# Shaping a nanobody interface against 5-hydroxyisourate hydrolase

The target is a bacterial 5-hydroxyisourate hydrolase, and the starting binder is a 119-residue nanobody. All structures here are predicted, and every verdict on binding is computed from them rather than measured.

Target sequence: MSKISTHALDLTRGRPAAGLGVRLLHQGKLLTEITTNADGRSEAPLALDPATGDYQIEFSVGPYYRQLGIDSPFLETVPIAFRVTAGESYHIPLSFTPWAYSTYRGS

Starting nanobody: QVQLAETGGGLVQPGGARTLSCAASESVSSLNVMGWYRQAPGKPRELVAEIAKAGKPIYGDSLKGRFTISRDNAANTVNLQMNNLAPEDTALYYCNALLYLRGKMYDYWGQGTQVTVSS

This is the structural model for those sequences.
Amino acid sequence: MSKISTHALDLTRGRPAAGLGVRLLHQGKLLTEITTNADGRSEAPLALDPATGDYQIEFSVGPYYRQLGIDSPFLETVPIAFRVTAGESYHIPLSFTPWAYSTYRGS
Amino acid sequence: QVQLAETGGGLVQPGGARTLSCAASESVSSLNVMGWYRQAPGKPRELVAEIAKAGKPIYGDSLKGRFTISRDNAANTVNLQMNNLAPEDTALYYCNALLYLRGKMYDYWGQGTQVTVSS
């Protein structure tokens, strides 16, 4: 089974980002909305056997830092748009601070 | 420097309960995140529970809903209520606090308190 998954690392804390809001959109429509667990992951894949098409993951970095008592005046929602080919899995991690983020296609 | 002191460890029978307390040298309401980690022999340190200033508590996946973290502002502690303890809960339990100040994150640890679950 193919899947879309993520893993979030809070570089300010040096820990997985637990309690981070994540939304997955397919062709502009909300498909999945979760909050990351203690390991900075979703309990289940964001999508199973995703159809070919355009997807976007949105990470609610602003609210995440604010509930920690940390100002996040620059990054609010981090969108990552990507294409999916049916039958392939996509692991799309996020490493972030209030000021910068990085991502890549993992395995 | 924030100093953390754990109490409440000891020997407990399977199925028993125990409350760990972590006293802080600073007001617990001023610390951005406080929490509990544990380390069993031969295993990596793992998150048990954490509580942020304005967030819901976060619990490690292995706890099966048996543990509850809370702040007690009157006592100036962060407490971990552990119920239905099992041998796999035997570990050294550490209090942790994170303080965000002037753009830097400061990470503080207690010495740890041993919880041993045996028949």
């Amino acid at each position: 089974m193919s899947k879309i998954s993520t893993h979030a690392l809070d570089l300010t804390r040096g820990r997985p980002a637990a309690g981070l809001g994540v939304r997955l959109l397919h062709q502009g429509k909300l498909l999945t909305e979760i909050t990351t667990n203690a390991d900075g992951r979703s309990e289940a894949p964001l999508a199973l056997d995703p159809a070919t098409g355009d997807y976007q993951i949105e990470f609610s970095v602003g609210p995440y830092y604010r509930q920690l008592g940390i100002d996040s005046p620059f990054l609010e929602t981090v969108p990552i748009a990507f294409r999916v080919t049916a039958g392939e899995s996509y692991h799309i991690p996020l490493s972030f601070t209030p000021w910068a983020y990085s991502t890549y296609r993992g395995s | 420097q924030v100093q953390l002191a754990e109490t409440g460890g000891g020997l407990v029978q399977p199925g028993g309960a125990r409350t760990l307390s972590c006293a802080a040298s600073e007001s617990v309401s001023s610390l951005n995140v406080m929490g509990w980690y544990r380390q069993a022999p031969g295993k990596p340190r793992e998150l048990v529970a954490e509580i942020a200033k304005a967030g819901k508590p976060i619990y490690g996946d292995s706890l099966k809903g048996r543990f509850t973290i809370s702040r007690d502002n009157a006592a100036n502690t962060v407490n971990l209520q552990m119920n239905n303890l099992a041998p796999e809960d035997t570990a050294l339990y550490y209090c942790n606090a994170l303080l965000y100040l002037r753009g830097k994150m400061y990470d503080y640890w207690g010495q740890g308190t041993q919880v041993t679950v045996s028949s």

Residues are numbered sequentially along each chain, without an antibody numbering scheme.

One part of the site is basic. The target's Arg13, in a loop, forms a salt bridge with the binder's Glu50. The target's Arg15, on a strand, pairs with Asp107 and hydrogen-bonds to Tyr37 and Asn96. The binder's Leu98 lies against both arginines, and its Met105 against target Thr12 and Arg13.

The other part is a target helix carrying Gln67 and Leu68, followed by loop residues Gly69 and Ile70. The binder meets it with Asn32 of CDR1, Ala52 and Ala54 of CDR2, and Tyr100 of CDR3. Elsewhere, binder Ile58 rests against target Ala18 and Ala38, and binder Asp61 sits near the like charges of target Asp39 and Glu43.

Each variant makes one substitution in the reference, the best design so far, and is compared with it.

## 1. Y100H

Y100H, in CDR3, is predicted to diminish binding. Histidine still meets the target's Ile70, as tyrosine does, but binder Ile58 loses contact with target Ala18. A smaller, more polar ring is probably a poorer partner for an aliphatic side chain.

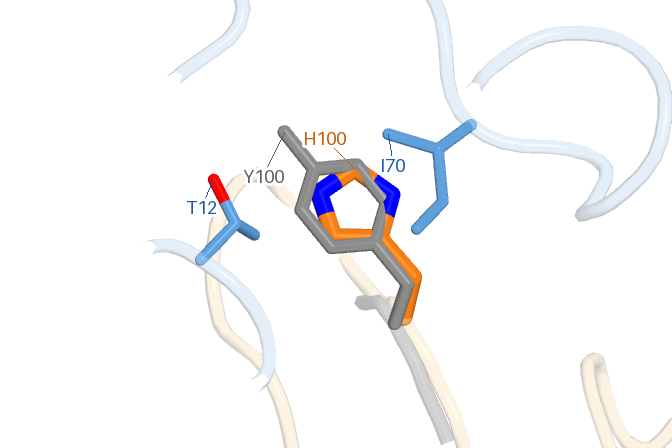
Y100H beside target Thr12 and Ile70, with the old side chain gray, the new one orange and target residues blue. Each close-up shows one of several predicted models, with close polar atoms joined by dashes; the text follows the consensus of the predictions, so the two can differ.

## 2. Y100A

Y100A is a much poorer predicted binder. With the ring gone, only a methyl group grazes the target's Ile70, and binder Asn96 loses its hydrogen bond to target Arg15. This suggests that position 100 needs bulk to cover Ile70.

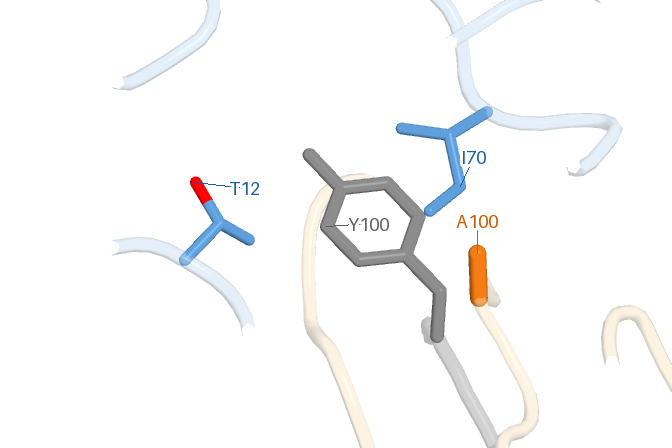
Y100A with target Thr12 and Ile70.

## 3. A54N

A54N, in CDR2, is predicted to improve binding and becomes the reference. Asparagine keeps alanine's packing and backbone hydrogen bond with the target's Gln67, and adds a hydrogen bond to the backbone of target Arg66. The binder's Gly55 also gains a backbone bond to Gln67. Together these plausibly fasten CDR2 more firmly to the helix.

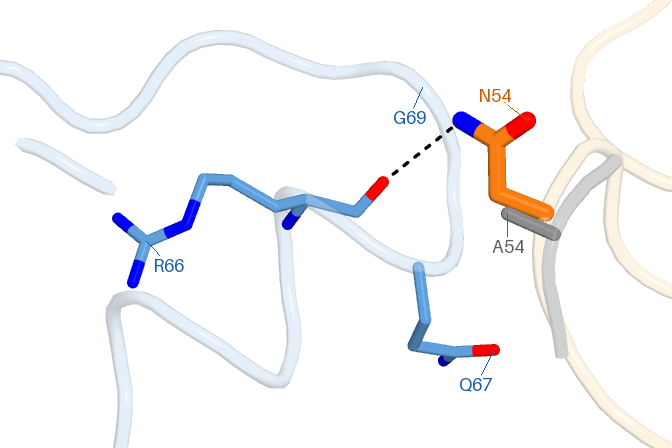
A54N with target Arg66, Gln67 and Gly69.

## 4. V33I

The CDR1 substitution V33I is predicted to destabilize the complex. Isoleucine presses against the target's Arg13 and Leu68, which valine only brushes. However, binder Ala52 loses contact with target Gln67, and Asn54 loses its hydrogen bonds to the Arg66 and Gln67 backbones. The extra bulk may gain local packing at the expense of CDR2's fit.

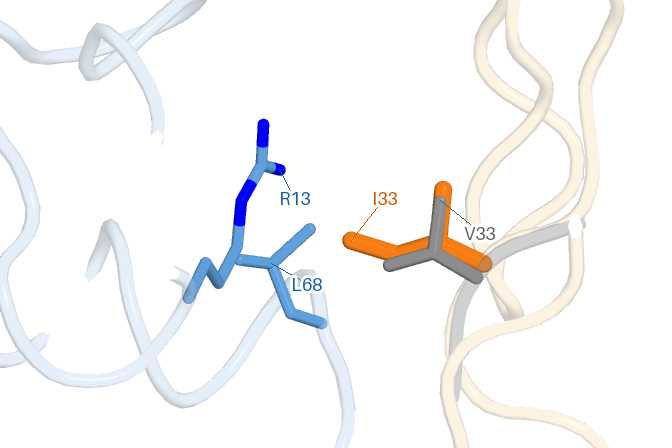
V33I with target Arg13 and Leu68.

## 5. E50H

E50H, in CDR2, is predicted to be severely damaging. Glutamate's salt bridge to the target's Arg13 disappears, as expected for a mostly neutral histidine, which hardly reaches the arginine. Binder Ala52 and Asn54 also lose helix contacts. New contacts from binder Val33 to target Leu68, and from Asp61 to target Asn37, apparently cannot compensate.

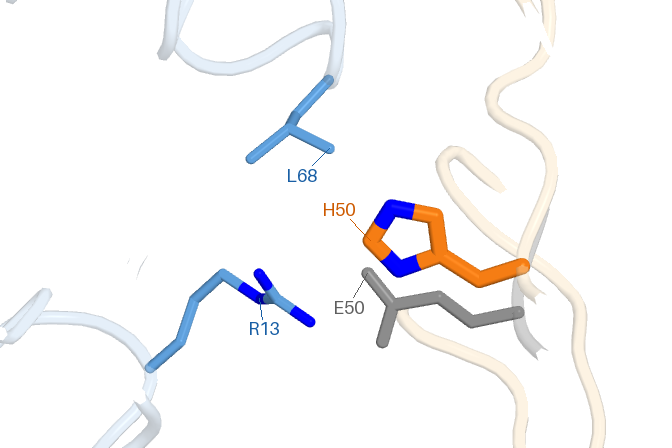
E50H with target Arg13 and Leu68.

## 6. L98I

L98I, in CDR3, is predicted to impair binding. Leucine lies against the target's Arg13 and Arg15, whereas isoleucine only skims Arg15. Contacts shift elsewhere too, and binder Asn54 loses its bond to target Arg66. The isomers differ in shape, and branching close to the backbone probably leaves isoleucine less able to reach the arginines.

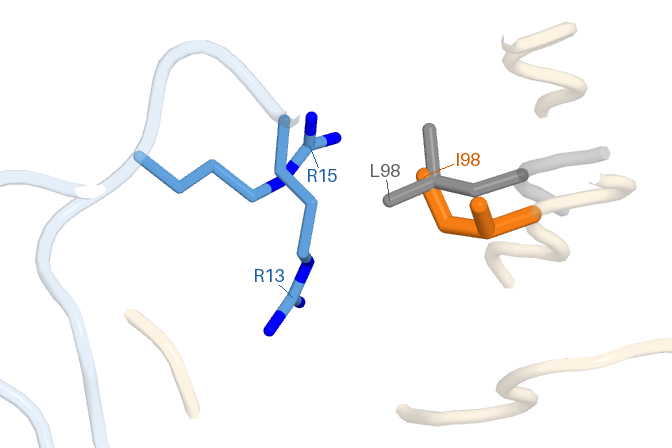
L98I with target Arg13 and Arg15.

## 7. Y100V

Y100V is predicted to diminish binding sharply. In the current reference, tyrosine spans the target's Thr12 and Ile70, while valine makes only glancing contact with Leu68, Gly69 and Ile70. Binder Ala52 also comes away from the helix, and Asn54 loses its Arg66 bond. Hydrophobicity without reach seems insufficient here.

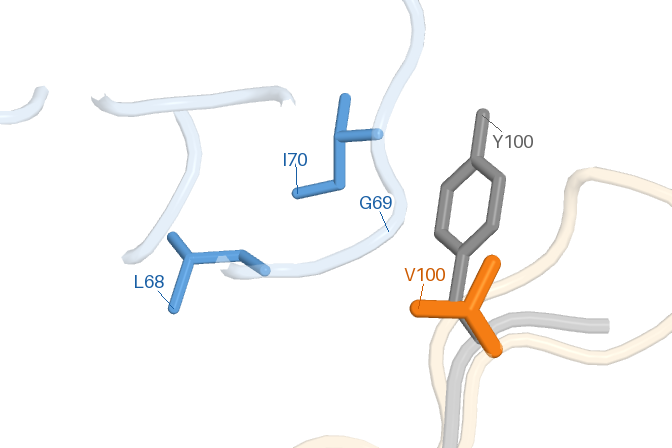
Y100V with target Leu68, Gly69 and Ile70, the old binder superimposed on the new pose.

## 8. E50L

E50L is predicted to destabilize the complex greatly. Leucine is close to glutamate in size but cannot form the salt bridge, and it scarcely meets the target's Arg13. Binder Leu47 gains contact with target Ala38, while Ala52 loses Gln67 and Tyr100 loses Thr12. Taken with E50H, this points to negative charge as the important feature at position 50.

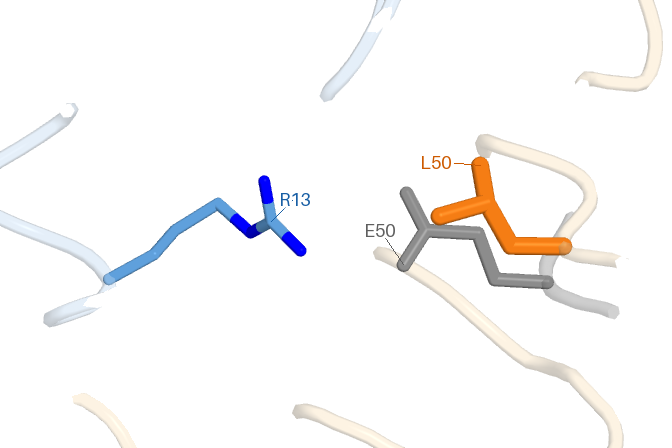
E50L with target Arg13.

## 9. N32S

N32S, in CDR1, is a far poorer predicted binder. Asparagine hydrogen-bonds to the backbone of the target's Leu68 and Gly69. Serine is polar too, but appears too short to do the same. Despite some new packing elsewhere, binder Asn54 also loses its hydrogen bonds to the target, so Asn32 may help position the neighboring CDR2.

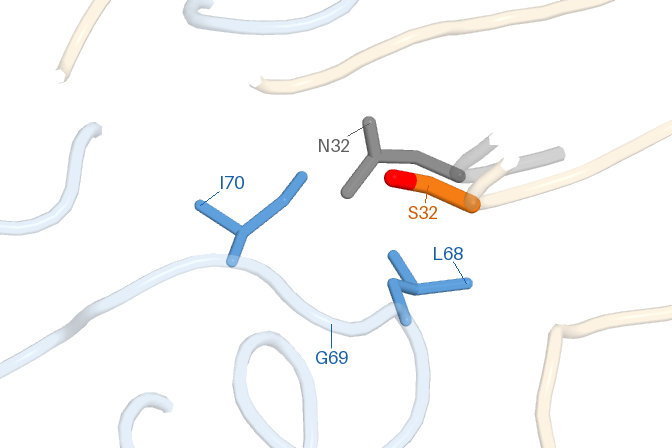
N32S with target Leu68, Gly69 and Ile70.

## 10. G55V

G55V, in CDR2, is predicted to be damaging. Valine trades glycine's backbone hydrogen bond to the target's Gln67 for packing against that residue. Binder Asn54 loses its bonds to Arg66 and Gln67, and Ala52 loses its Gln67 contact. Glycine allows backbone angles that valine disfavors, and this loop may depend on them.

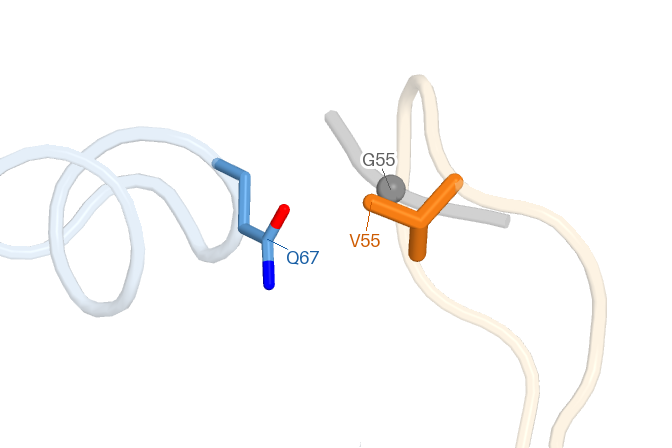
G55V with target Gln67.

## 11. A52S

A52S, in CDR2, is predicted to be tolerated, with about the same result as the reference, which stays. Serine keeps alanine's contact with the target's Leu68 and exchanges packing against Gln67 for a hydrogen bond to its backbone. The trade appears even, perhaps because a hydroxyl must give up water to make such a bond.

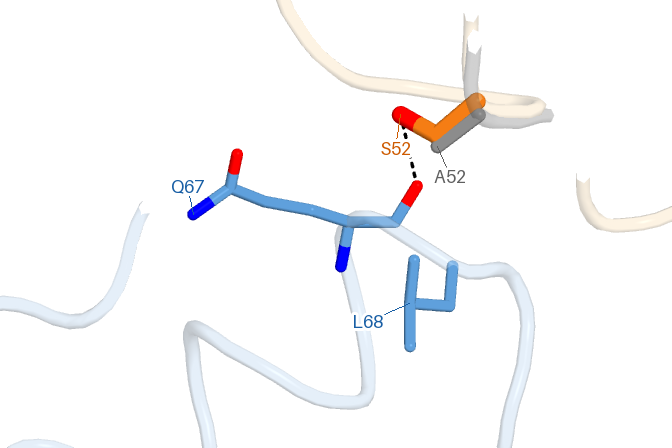
A52S with target Gln67 and Leu68.

## 12. N96Y

N96Y, in CDR3, is predicted to impair binding. Asparagine's hydrogen bond to the target's Arg15 gives way to a tyrosine that leans on Arg15 and hydrogen-bonds to Arg13. Meanwhile Arg15 loses its salt bridge with binder Asp107 and its contact with Leu98. The large ring probably crowds out these existing partners.

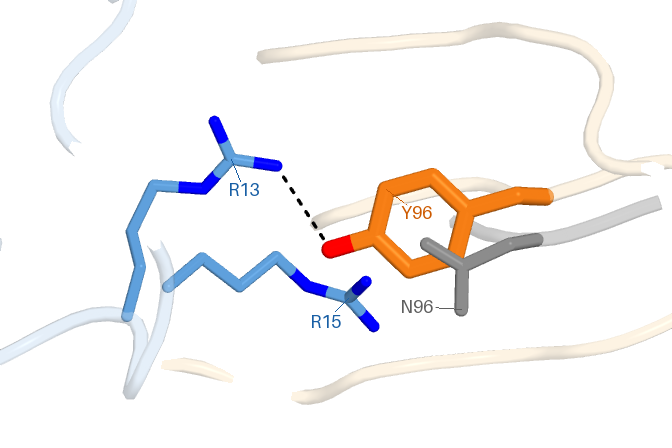
N96Y with target Arg13 and Arg15.

## 13. K53V

K53V, in CDR2, leaves predicted binding essentially unchanged and is not kept. Lysine lightly touches the target's Gln67, Leu68 and Gly69, while valine settles against Leu68. Neither the lost charge nor the added packing seems to matter much.

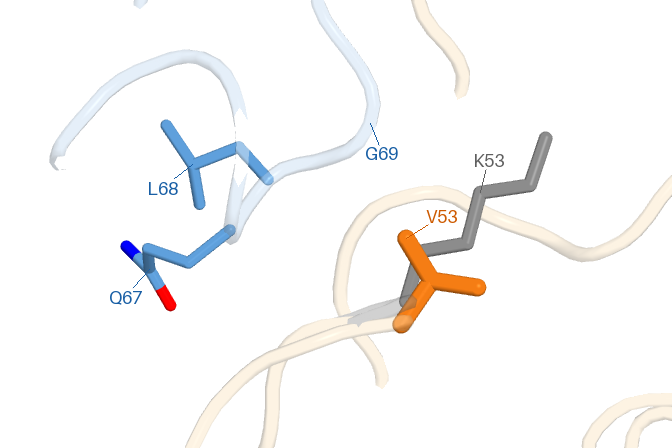
K53V with target Gln67, Leu68 and Gly69.

## 14. L98E

L98E is predicted to boost binding and joins A54N in the reference. Where leucine offers only packing, glutamate forms salt bridges with the target's Arg13 and Arg15 while still lying against Arg15. Unlike isoleucine, it seems to supply both the reach and the complementary charge that suit this basic patch.

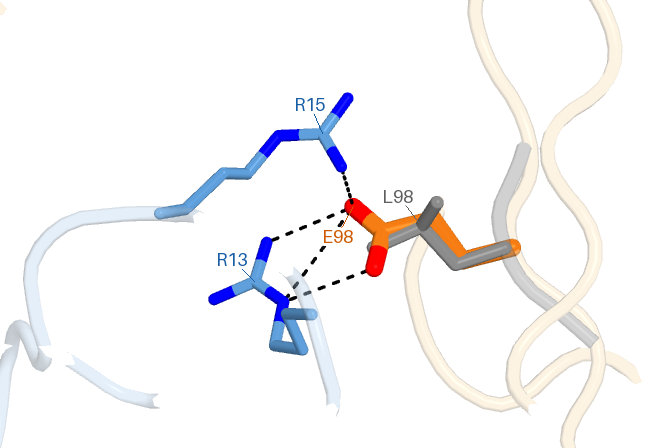
L98E with target Arg13 and Arg15.

## 15. Y100I

Y100I is a poorer predicted binder than the new reference. Isoleucine keeps contact with the target's Ile70 but meets Arg13 in place of Thr12. Binder Met105 also loses Thr12, and Asn96 loses its hydrogen bond to Arg15. Like histidine, isoleucine maintains the Ile70 contact and costs less than alanine or valine, although the references differ. Tyrosine's broad ring still appears to fit best.

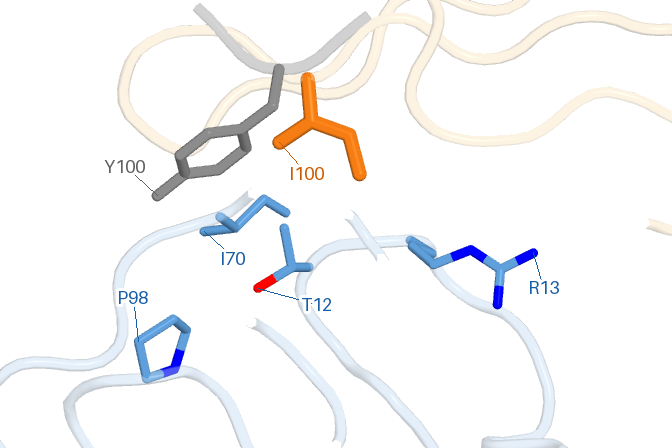
Y100I with target Thr12, Arg13, Ile70 and Pro98.

## 16. A52Y

A52Y is predicted to stabilize the complex and is carried forward. Tyrosine retains alanine's packing against the target's Gln67 and Leu68, and also hydrogen-bonds to Arg13 and the backbone of Ala18. Binder Val33 and Lys53 close in on Leu68, and Lys53 gains a backbone bond to Gln67, though Asn54 loses its Arg66 bond. The likely advantage over alanine and serine is length, which lets one side chain link both parts of the site.

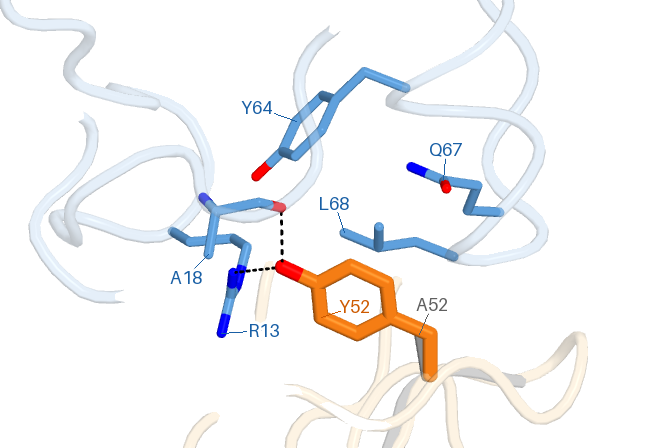
A52Y with target Arg13, Ala18, Tyr64, Gln67 and Leu68.

## 17. N54A

Restoring alanine with N54A makes no appreciable difference to predicted binding, so the reference keeps asparagine. Both residues lie against the target's Gln67 and bond to it through the backbone. With Tyr52 present, the Arg66 bond is already gone, which may explain why asparagine's earlier advantage has faded.

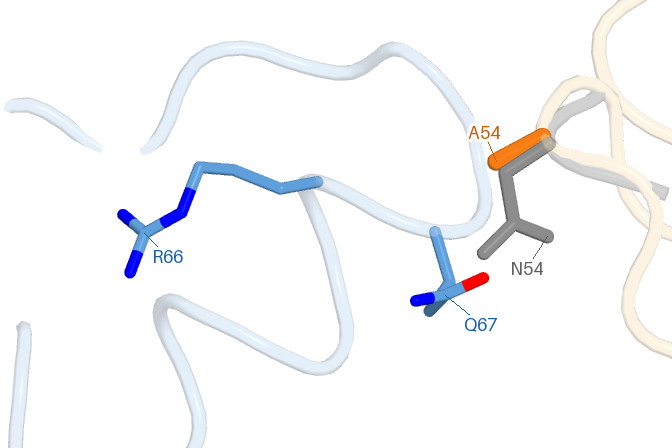
N54A with target Arg66 and Gln67.

## The resulting design

The best design combines A52Y, A54N and L98E. It is a far better predicted binder than the starting nanobody, and its interface is modelled with confidence.

Final nanobody: QVQLAETGGGLVQPGGARTLSCAASESVSSLNVMGWYRQAPGKPRELVAEIYKNGKPIYGDSLKGRFTISRDNAANTVNLQMNNLAPEDTALYYCNAELYLRGKMYDYWGQGTQVTVSS

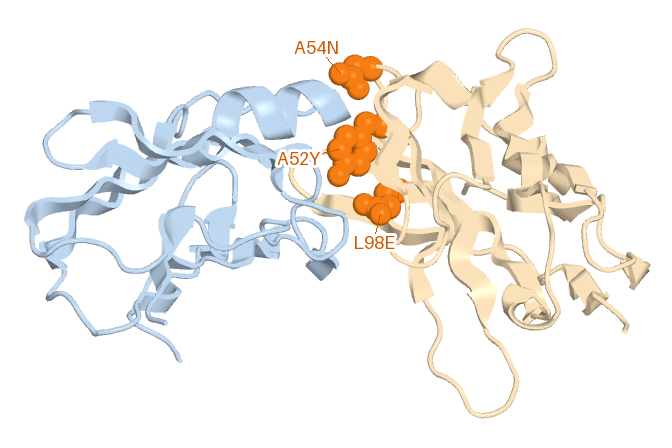
The whole final complex, with the target pale blue, the binder pale orange and side chains that differ from the start as orange spheres.

## What this target wants from a binder

Opposite the target's Arg13 and Arg15, the predictions favor acidic side chains, with glutamate at binder positions 50 and 98. Binder Tyr37, Asp107 and a compact Asn96 complete the network around Arg15.

Along the target's Gln67 to Gly69, they favor hydrogen bonds to the backbone, supported by asparagine at binder position 32 and glycine at 55. Tyrosine is preferred at 52, where it connects the helix to Arg13 and Ala18, and at 100, where it covers Thr12 and Ile70. Position 53 accepts lysine or valine, and 54 accepts asparagine or alanine once Tyr52 is in place.

The largest predicted losses come from removing the charge at 50, shortening Asn32 or placing a small side chain at 100. The predictions also disfavor isoleucine at 98 and added bulk at 33, 55 or 96, where new packing comes at the cost of established hydrogen bonds or salt bridges.